A phenylalanine on a target helix sits in the middle of this site, near a second helix bearing arginines and a methionine. The target is a Trichococcus protein annotated as "Pathogenicity locus", possibly a single domain of it, and the binder is a nanobody, numbered sequentially along its chain. Every structure and binding outcome here comes from computation rather than experiment.

Target sequence: MNDLQKIPGVGPKMAADLQFLGINRIEDLRDKDPMELYERLCRMTGHRQDPCVLYVFRCAVYYATEKNPEPDKLKWWNWKTEAEPVLSCQKKGDDGNPKKG

Starting nanobody: QVKLQQSGGGLVQPGGSLRLSCAASESVPGFNVMGWYRQAPGNQRELVATINNGGNAYYADSVKGRFTISRDNAKNTVYLQMNNLEPGDTAVYYCNLLIDLPGGGYERYWGQGTQVTVSS

The nanobody initially covers the target's F20 with V33 from CDR1 and T50 and Y58 from CDR2. Its CDR3 faces the target's R40, R43 and M44.

## Round 1: positions 28 and 105

How should a variant with V to I at position 28 and G to E at position 105 rank against the starting design? Above it, in predicted binding.

Neither the CDR1 residue at 28 nor the CDR3 residue at 105 touches the target consistently, before or after. The contacts leave the gain unexplained, and neither swap can be credited alone. Both enter the running best.

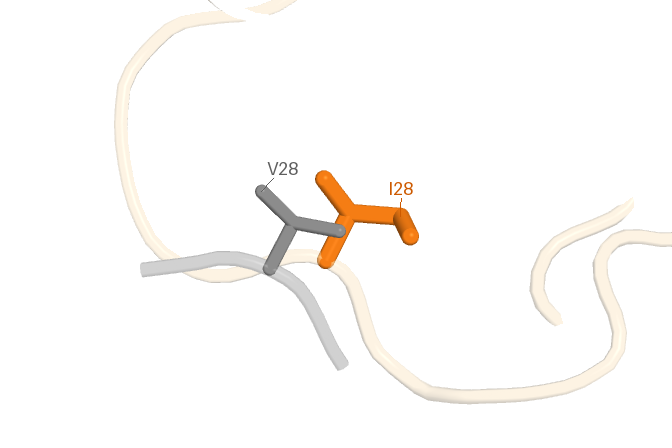
V to I at position 28, with no target residue near enough to draw; close-ups show old side chains in gray, new ones in orange and target residues in blue. Dashes in these pictures mark polar contacts in a single prediction; the text goes by what most predictions agree on, which may be fewer bonds.

## Round 2: position 31

Does F to L at position 31 do anything to binding? Yes, it is predicted to weaken it greatly.

In CDR1, F31 lies against the target's L21, G22 and M44. Leucine keeps only M44, which suggests that spanning this patch takes a broad ring as well as hydrophobicity. F31 stays.

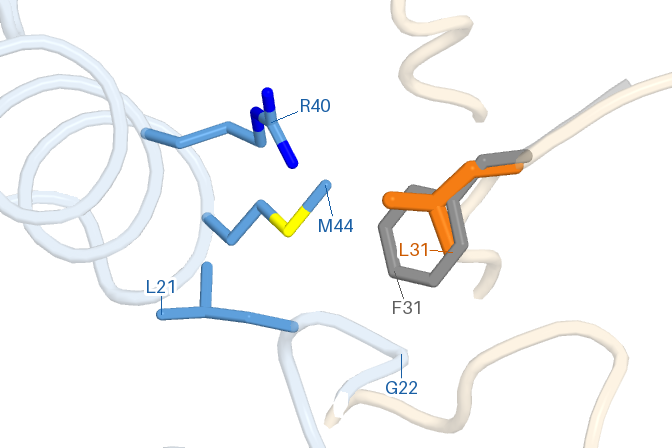
F to L at position 31, with the target's L21, G22, R40 and M44.

## Round 3: positions 50 and 58

With T to P at position 50 and Y to D at position 58, is the nanobody a stronger or weaker binder than the running best? Far weaker, by prediction.

Both original residues touch the target's F20, and Y58 also reaches its T45 and H47. The variant cannot be placed reliably. Proline may distort the strand, and aspartate brings charge to a hydrophobic contact, but their effects cannot be separated. Both swaps are dropped.

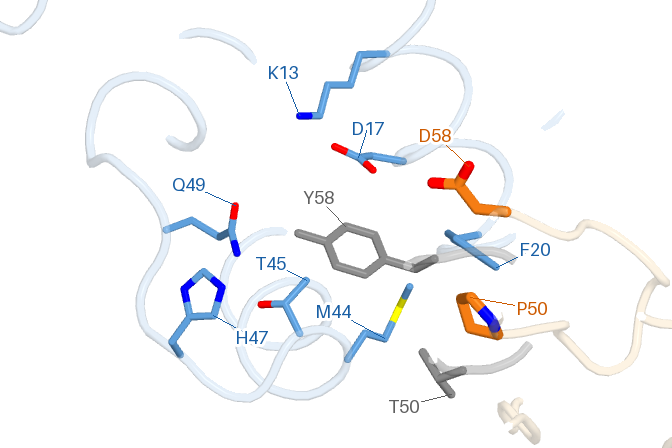
Y to D at position 58 and T to P at position 50, with target residues including F20, T45 and H47.

## Round 4: positions 98 and 103

Do L to V at position 98 and G to L at position 103 damage binding? They do; predicted binding suffers badly.

In CDR3, L98 rests against the target's R43 and M44, while G103 only grazes its E36. No dependable complex emerges for the variant. Valine may be too short, or the loop may need glycine's flexibility. Neither swap is kept.

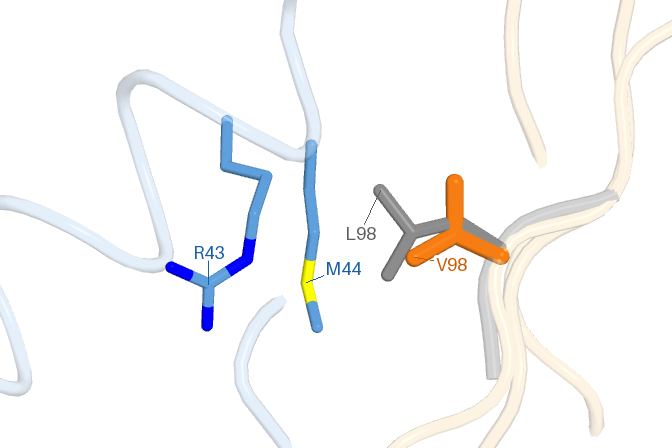
L to V at position 98, overlaid on the earlier pose with the target's R43 and M44.

## Round 5: position 52

What is the best estimate for N to S at position 52: does it strengthen, weaken or preserve binding? It weakens it sharply, by this prediction.

In CDR2, N52 hydrogen-bonds to the backbone of the target's Q19 and F20. With serine, the binding arrangement becomes uncertain, plausibly because its shorter side chain cannot reach the same backbone atoms. N52 remains.

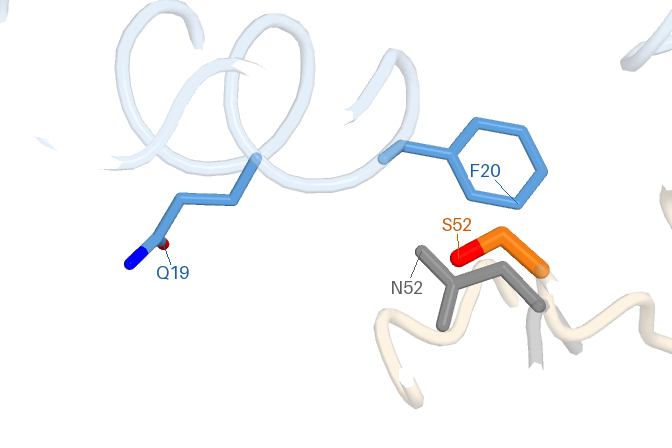
N to S at position 52, with the target's Q19 and F20.

## Round 6: positions 56 and 106

Where does a variant with N to A at position 56 and Y to D at position 106 rank against the running best? Far below it, in modelled binding.

N56 in CDR2 touches the target's Q19, and Y106 in CDR3 lies against its R43. The variant has no trustworthy placement. Aspartate could in principle pair with arginine, but it gives up the ring's broad surface, while alanine trims the Q19 contact. Either could be responsible, and both are discarded.

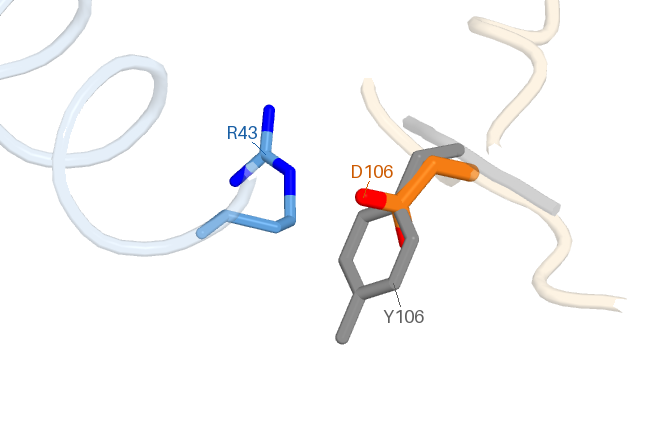
Y to D at position 106, overlaid on the earlier pose with the target's R43.

## Round 7: position 100

Does D to H at position 100 affect binding at all? Yes, the prediction is much weaker binding.

D100 in CDR3 forms salt bridges with the target's R40 and R43 and touches its M44. With histidine, the nanobody is no longer placed with confidence, probably because the arginines lose their negative partner. The running best is unchanged.

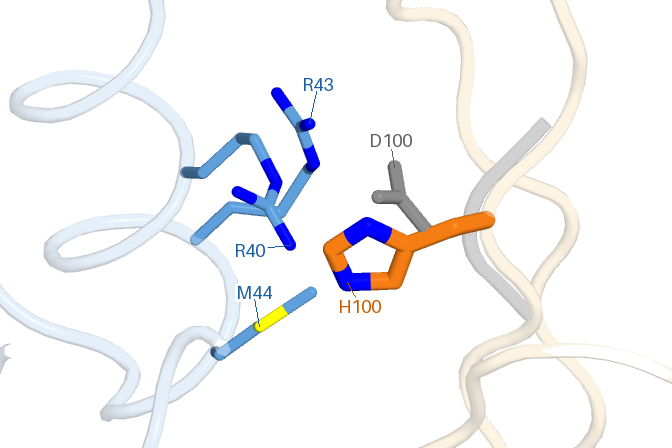
D to H at position 100, overlaid on the earlier pose with the target's R40, R43 and M44.

## Round 8: position 100

Does D to Y at position 100 make a stronger or weaker binder than the running best? A much weaker one is expected.

Tyrosine can stack against arginine, but it cannot replace aspartate's salt bridges to the target's R40 and R43. Again no reliable complex forms, consistent with a need for negative charge, though bulk may also matter. The swap is dropped.

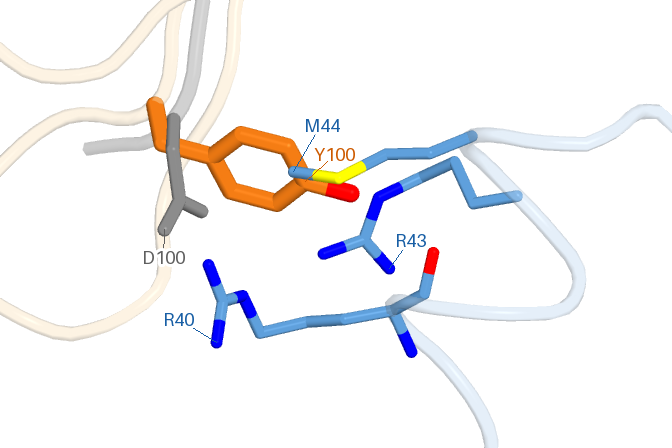
D to Y at position 100, overlaid on the earlier pose with the target's R40, R43 and M44.

## Round 9: position 100

Does D to E at position 100 harm binding? It doesn't; predicted binding improves.

Glutamate keeps the charge and adds a methylene. It retains the packing and salt bridge with the target's R40, though aspartate's contacts with R43 and M44 are absent from this model. The longer reach may meet R40 at a better angle, but the contacts alone do not explain the gain. E100 joins the running best.

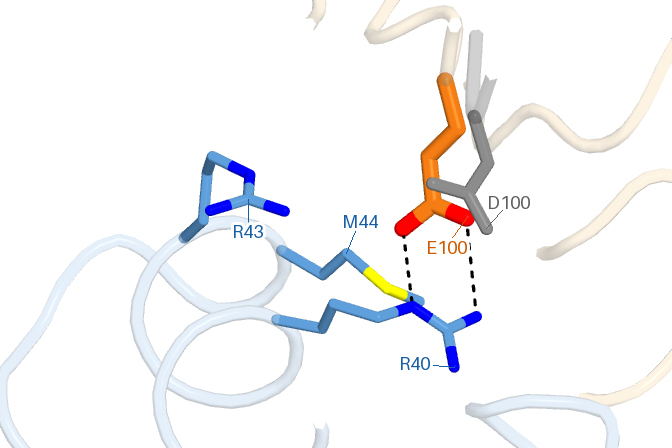
D to E at position 100, with the target's R40, R43 and M44.

## Round 10: position 58

Is Y to F at position 58 likely to strengthen, weaken or preserve binding? It weakens it greatly, by the computed estimate.

Phenylalanine lacks only the hydroxyl and still lies against the target's F20 and T45, as tyrosine does. These unchanged contacts do not account for so large a drop. The swap is not carried forward.

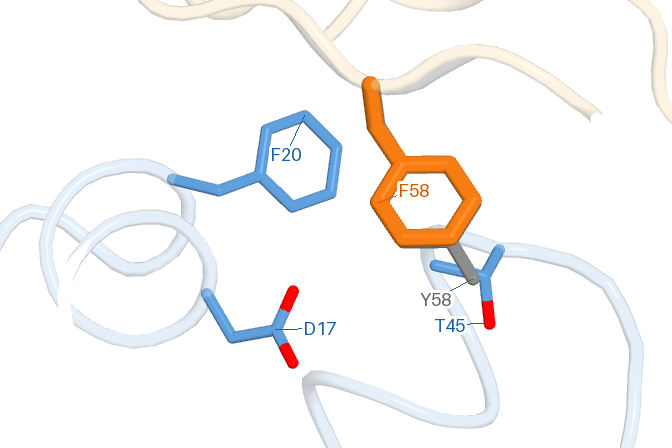
Y to F at position 58, with the target's D17, F20 and T45.

## Round 11: position 98

How does L to F at position 98 rank against the running best? Far below it, in predicted binding.

The ring keeps leucine's contacts with the target's R43 and M44, but the nanobody's framework residue Y37 loses touch with the target's G46. The extra bulk may prop the surfaces apart. L98 stays.

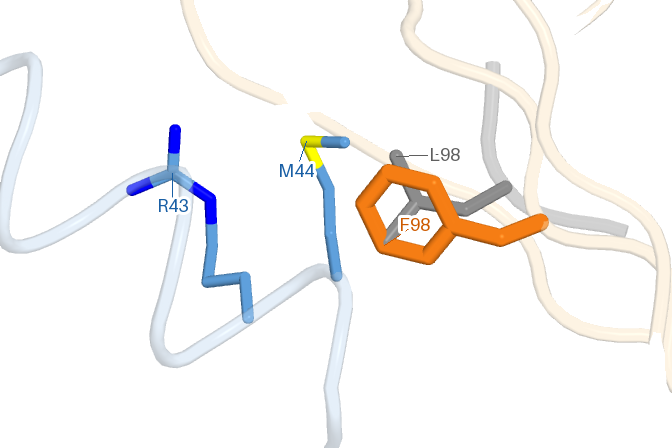
L to F at position 98, with the target's R43 and M44.

## Round 12: position 31

Does F to H at position 31 change binding? Yes, modelled binding falls steeply.

Histidine offers a smaller, more polar ring to the target's L21, G22 and M44, and the resulting complex is uncertain. This largely nonpolar patch probably repays little of the cost of stripping water from histidine. F31 is retained.

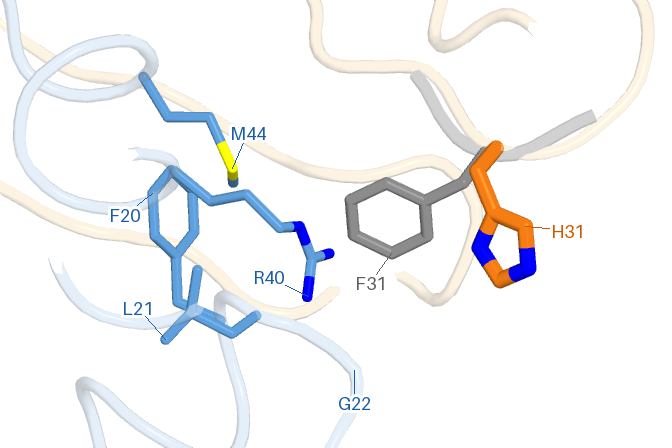
F to H at position 31, overlaid on the earlier pose with target residues including L21, G22 and M44.

## Round 13: position 31

Is the variant with F to W at position 31 a stronger or weaker binder than the running best? Far weaker, according to the prediction.

Tryptophan is aromatic and hydrophobic, yet it yields no dependable placement. It may be too large for the space phenylalanine fills among the target's L21, G22 and M44. Taken with leucine and histidine, this suggests that size, shape and polarity all matter. The swap is discarded.

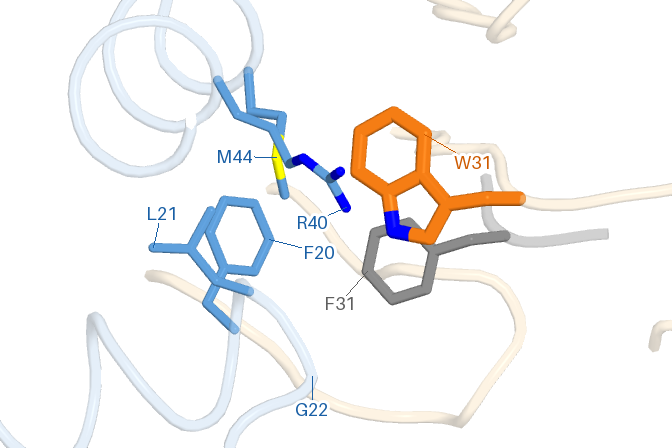
F to W at position 31, with target residues including L21, G22 and M44.

## Round 14: positions 57 and 100

Do A to T at position 57 and E to D at position 100 hurt binding? They do; computed binding suffers heavily.

A57 in CDR2 just brushes the target's F20, and E100 pairs with its R40. The variant cannot be positioned reliably. Aspartate undoes the gain of round 9, but the round 1 design carries it and still forms a defined complex. That design differs from this variant only at 57, pointing to threonine, whose branched side chain may disturb CDR2. Neither swap is kept.

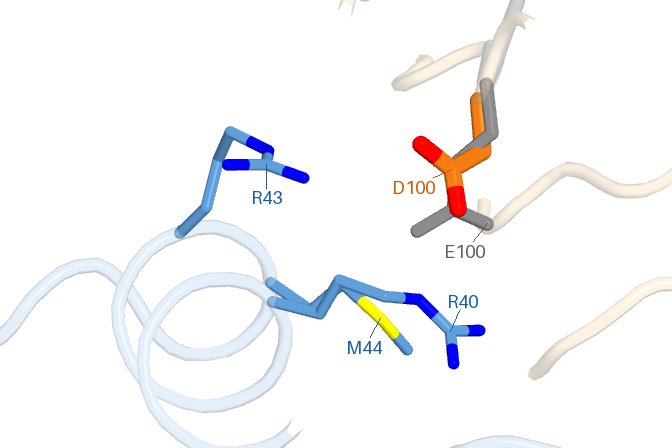
E to D at position 100, overlaid on the earlier pose with the target's R40, R43 and M44.

## Round 15: position 98

Would L to N at position 98 strengthen, weaken or preserve binding? It weakens it severely, by prediction.

Asparagine is close to leucine in shape, but it puts an amide where leucine meets the target's R43 and M44, and no convincing complex results. Together with the phenylalanine result, this suggests a need for a medium-sized nonpolar residue. L98 remains.

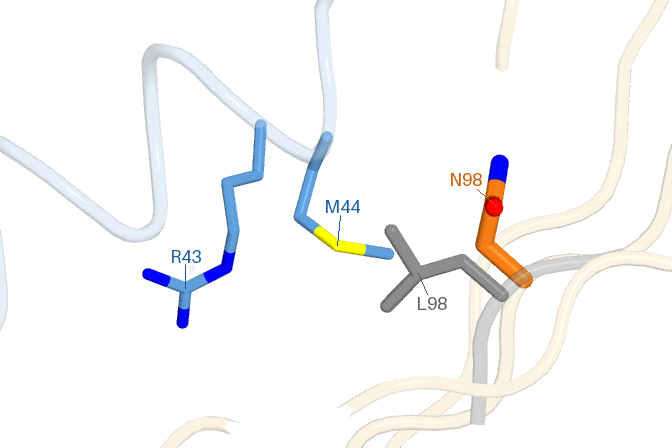
L to N at position 98, with the target's R43 and M44.

## Round 16: position 58

Where does Y to L at position 58 rank against the running best? Above it, in predicted binding.

Leucine keeps the contact with the target's F20, gives up T45 and gains A16. Its branched side chain may fit the helix surface at A16 and F20 better than either ring does. The result also indicates that tyrosine's hydroxyl is dispensable, despite round 10. L58 enters the running best.

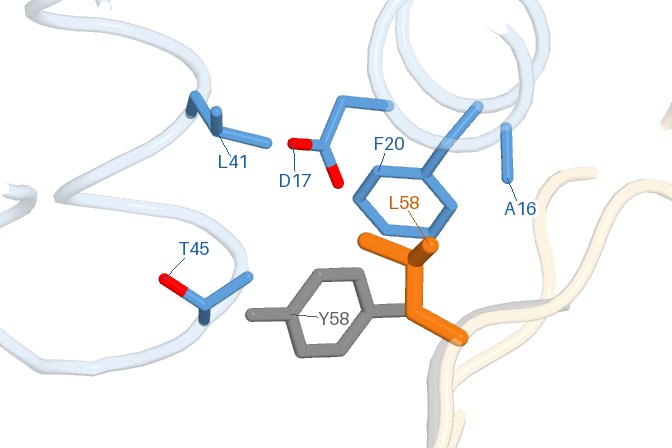
Y to L at position 58, with target residues including A16, F20 and T45.

## Round 17: position 50

Does T to S at position 50 do anything to binding? Yes, it is predicted to weaken it.

Serine still touches the target's F20, and the nanobody's Y37 gains a hydrogen bond to the backbone of the target's M44. That bond evidently does not compensate, perhaps because losing threonine's methyl loosens the fit against F20. T50 stays.

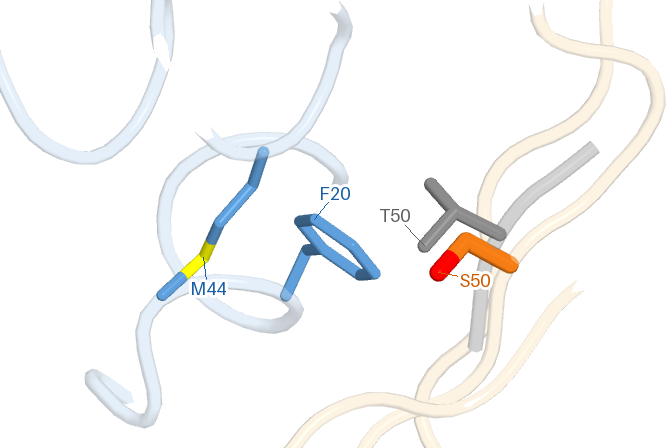
T to S at position 50, with the target's F20 and M44.

## What the target wants

The best design overall comes from round 16 and carries I28, L58, E100 and E105. Its interface is modelled with confidence, and its predicted binding is far better than the starting design's.

Final nanobody: QVKLQQSGGGLVQPGGSLRLSCAASESIPGFNVMGWYRQAPGNQRELVATINNGGNALYADSVKGRFTISRDNAKNTVYLQMNNLEPGDTAVYYCNLLIELPGGEYERYWGQGTQVTVSS

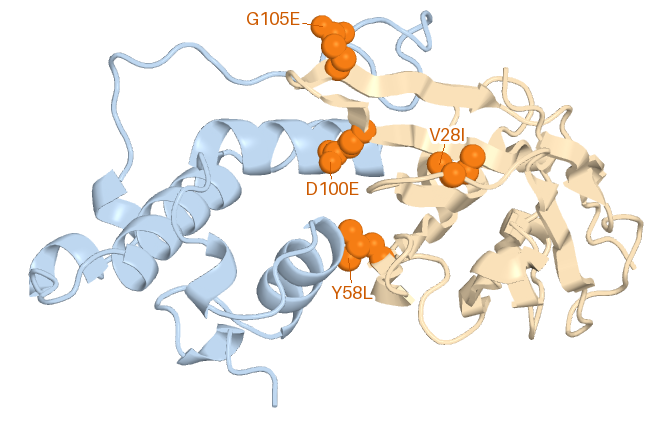
The final complex, with the target in pale blue, the nanobody in pale orange and side chains that differ from the start as orange spheres.

The predictions favor closely fitted, mostly nonpolar cover for the target's F20 and M44. On the nanobody, that means phenylalanine at 31, threonine at 50 and leucine at both 58 and 98, with the untested V33 touching both target residues. They also favor asparagine at 52 for the backbone of the target's Q19 and F20, and an acid at 100 for its R40, preferably glutamate.

Around this core, the nanobody's Y106 and R108 meet the target's R43, while N56, L47 and Y37 touch the target's Q19, T45 and G46 respectively. None of these is tested alone, nor are I28 and E105. The nanobody's K64 sits near the target's K13, a possible repulsion that no round explores.

The predictions argue against uncharged rings at 100, shorter side chains at 50 or 52, threonine at 57, phenylalanine at 58, and greater bulk or polarity at 31 or 98. Even a conservative swap can be costly here, so keeping the same contacts is no guarantee of keeping the predicted affinity.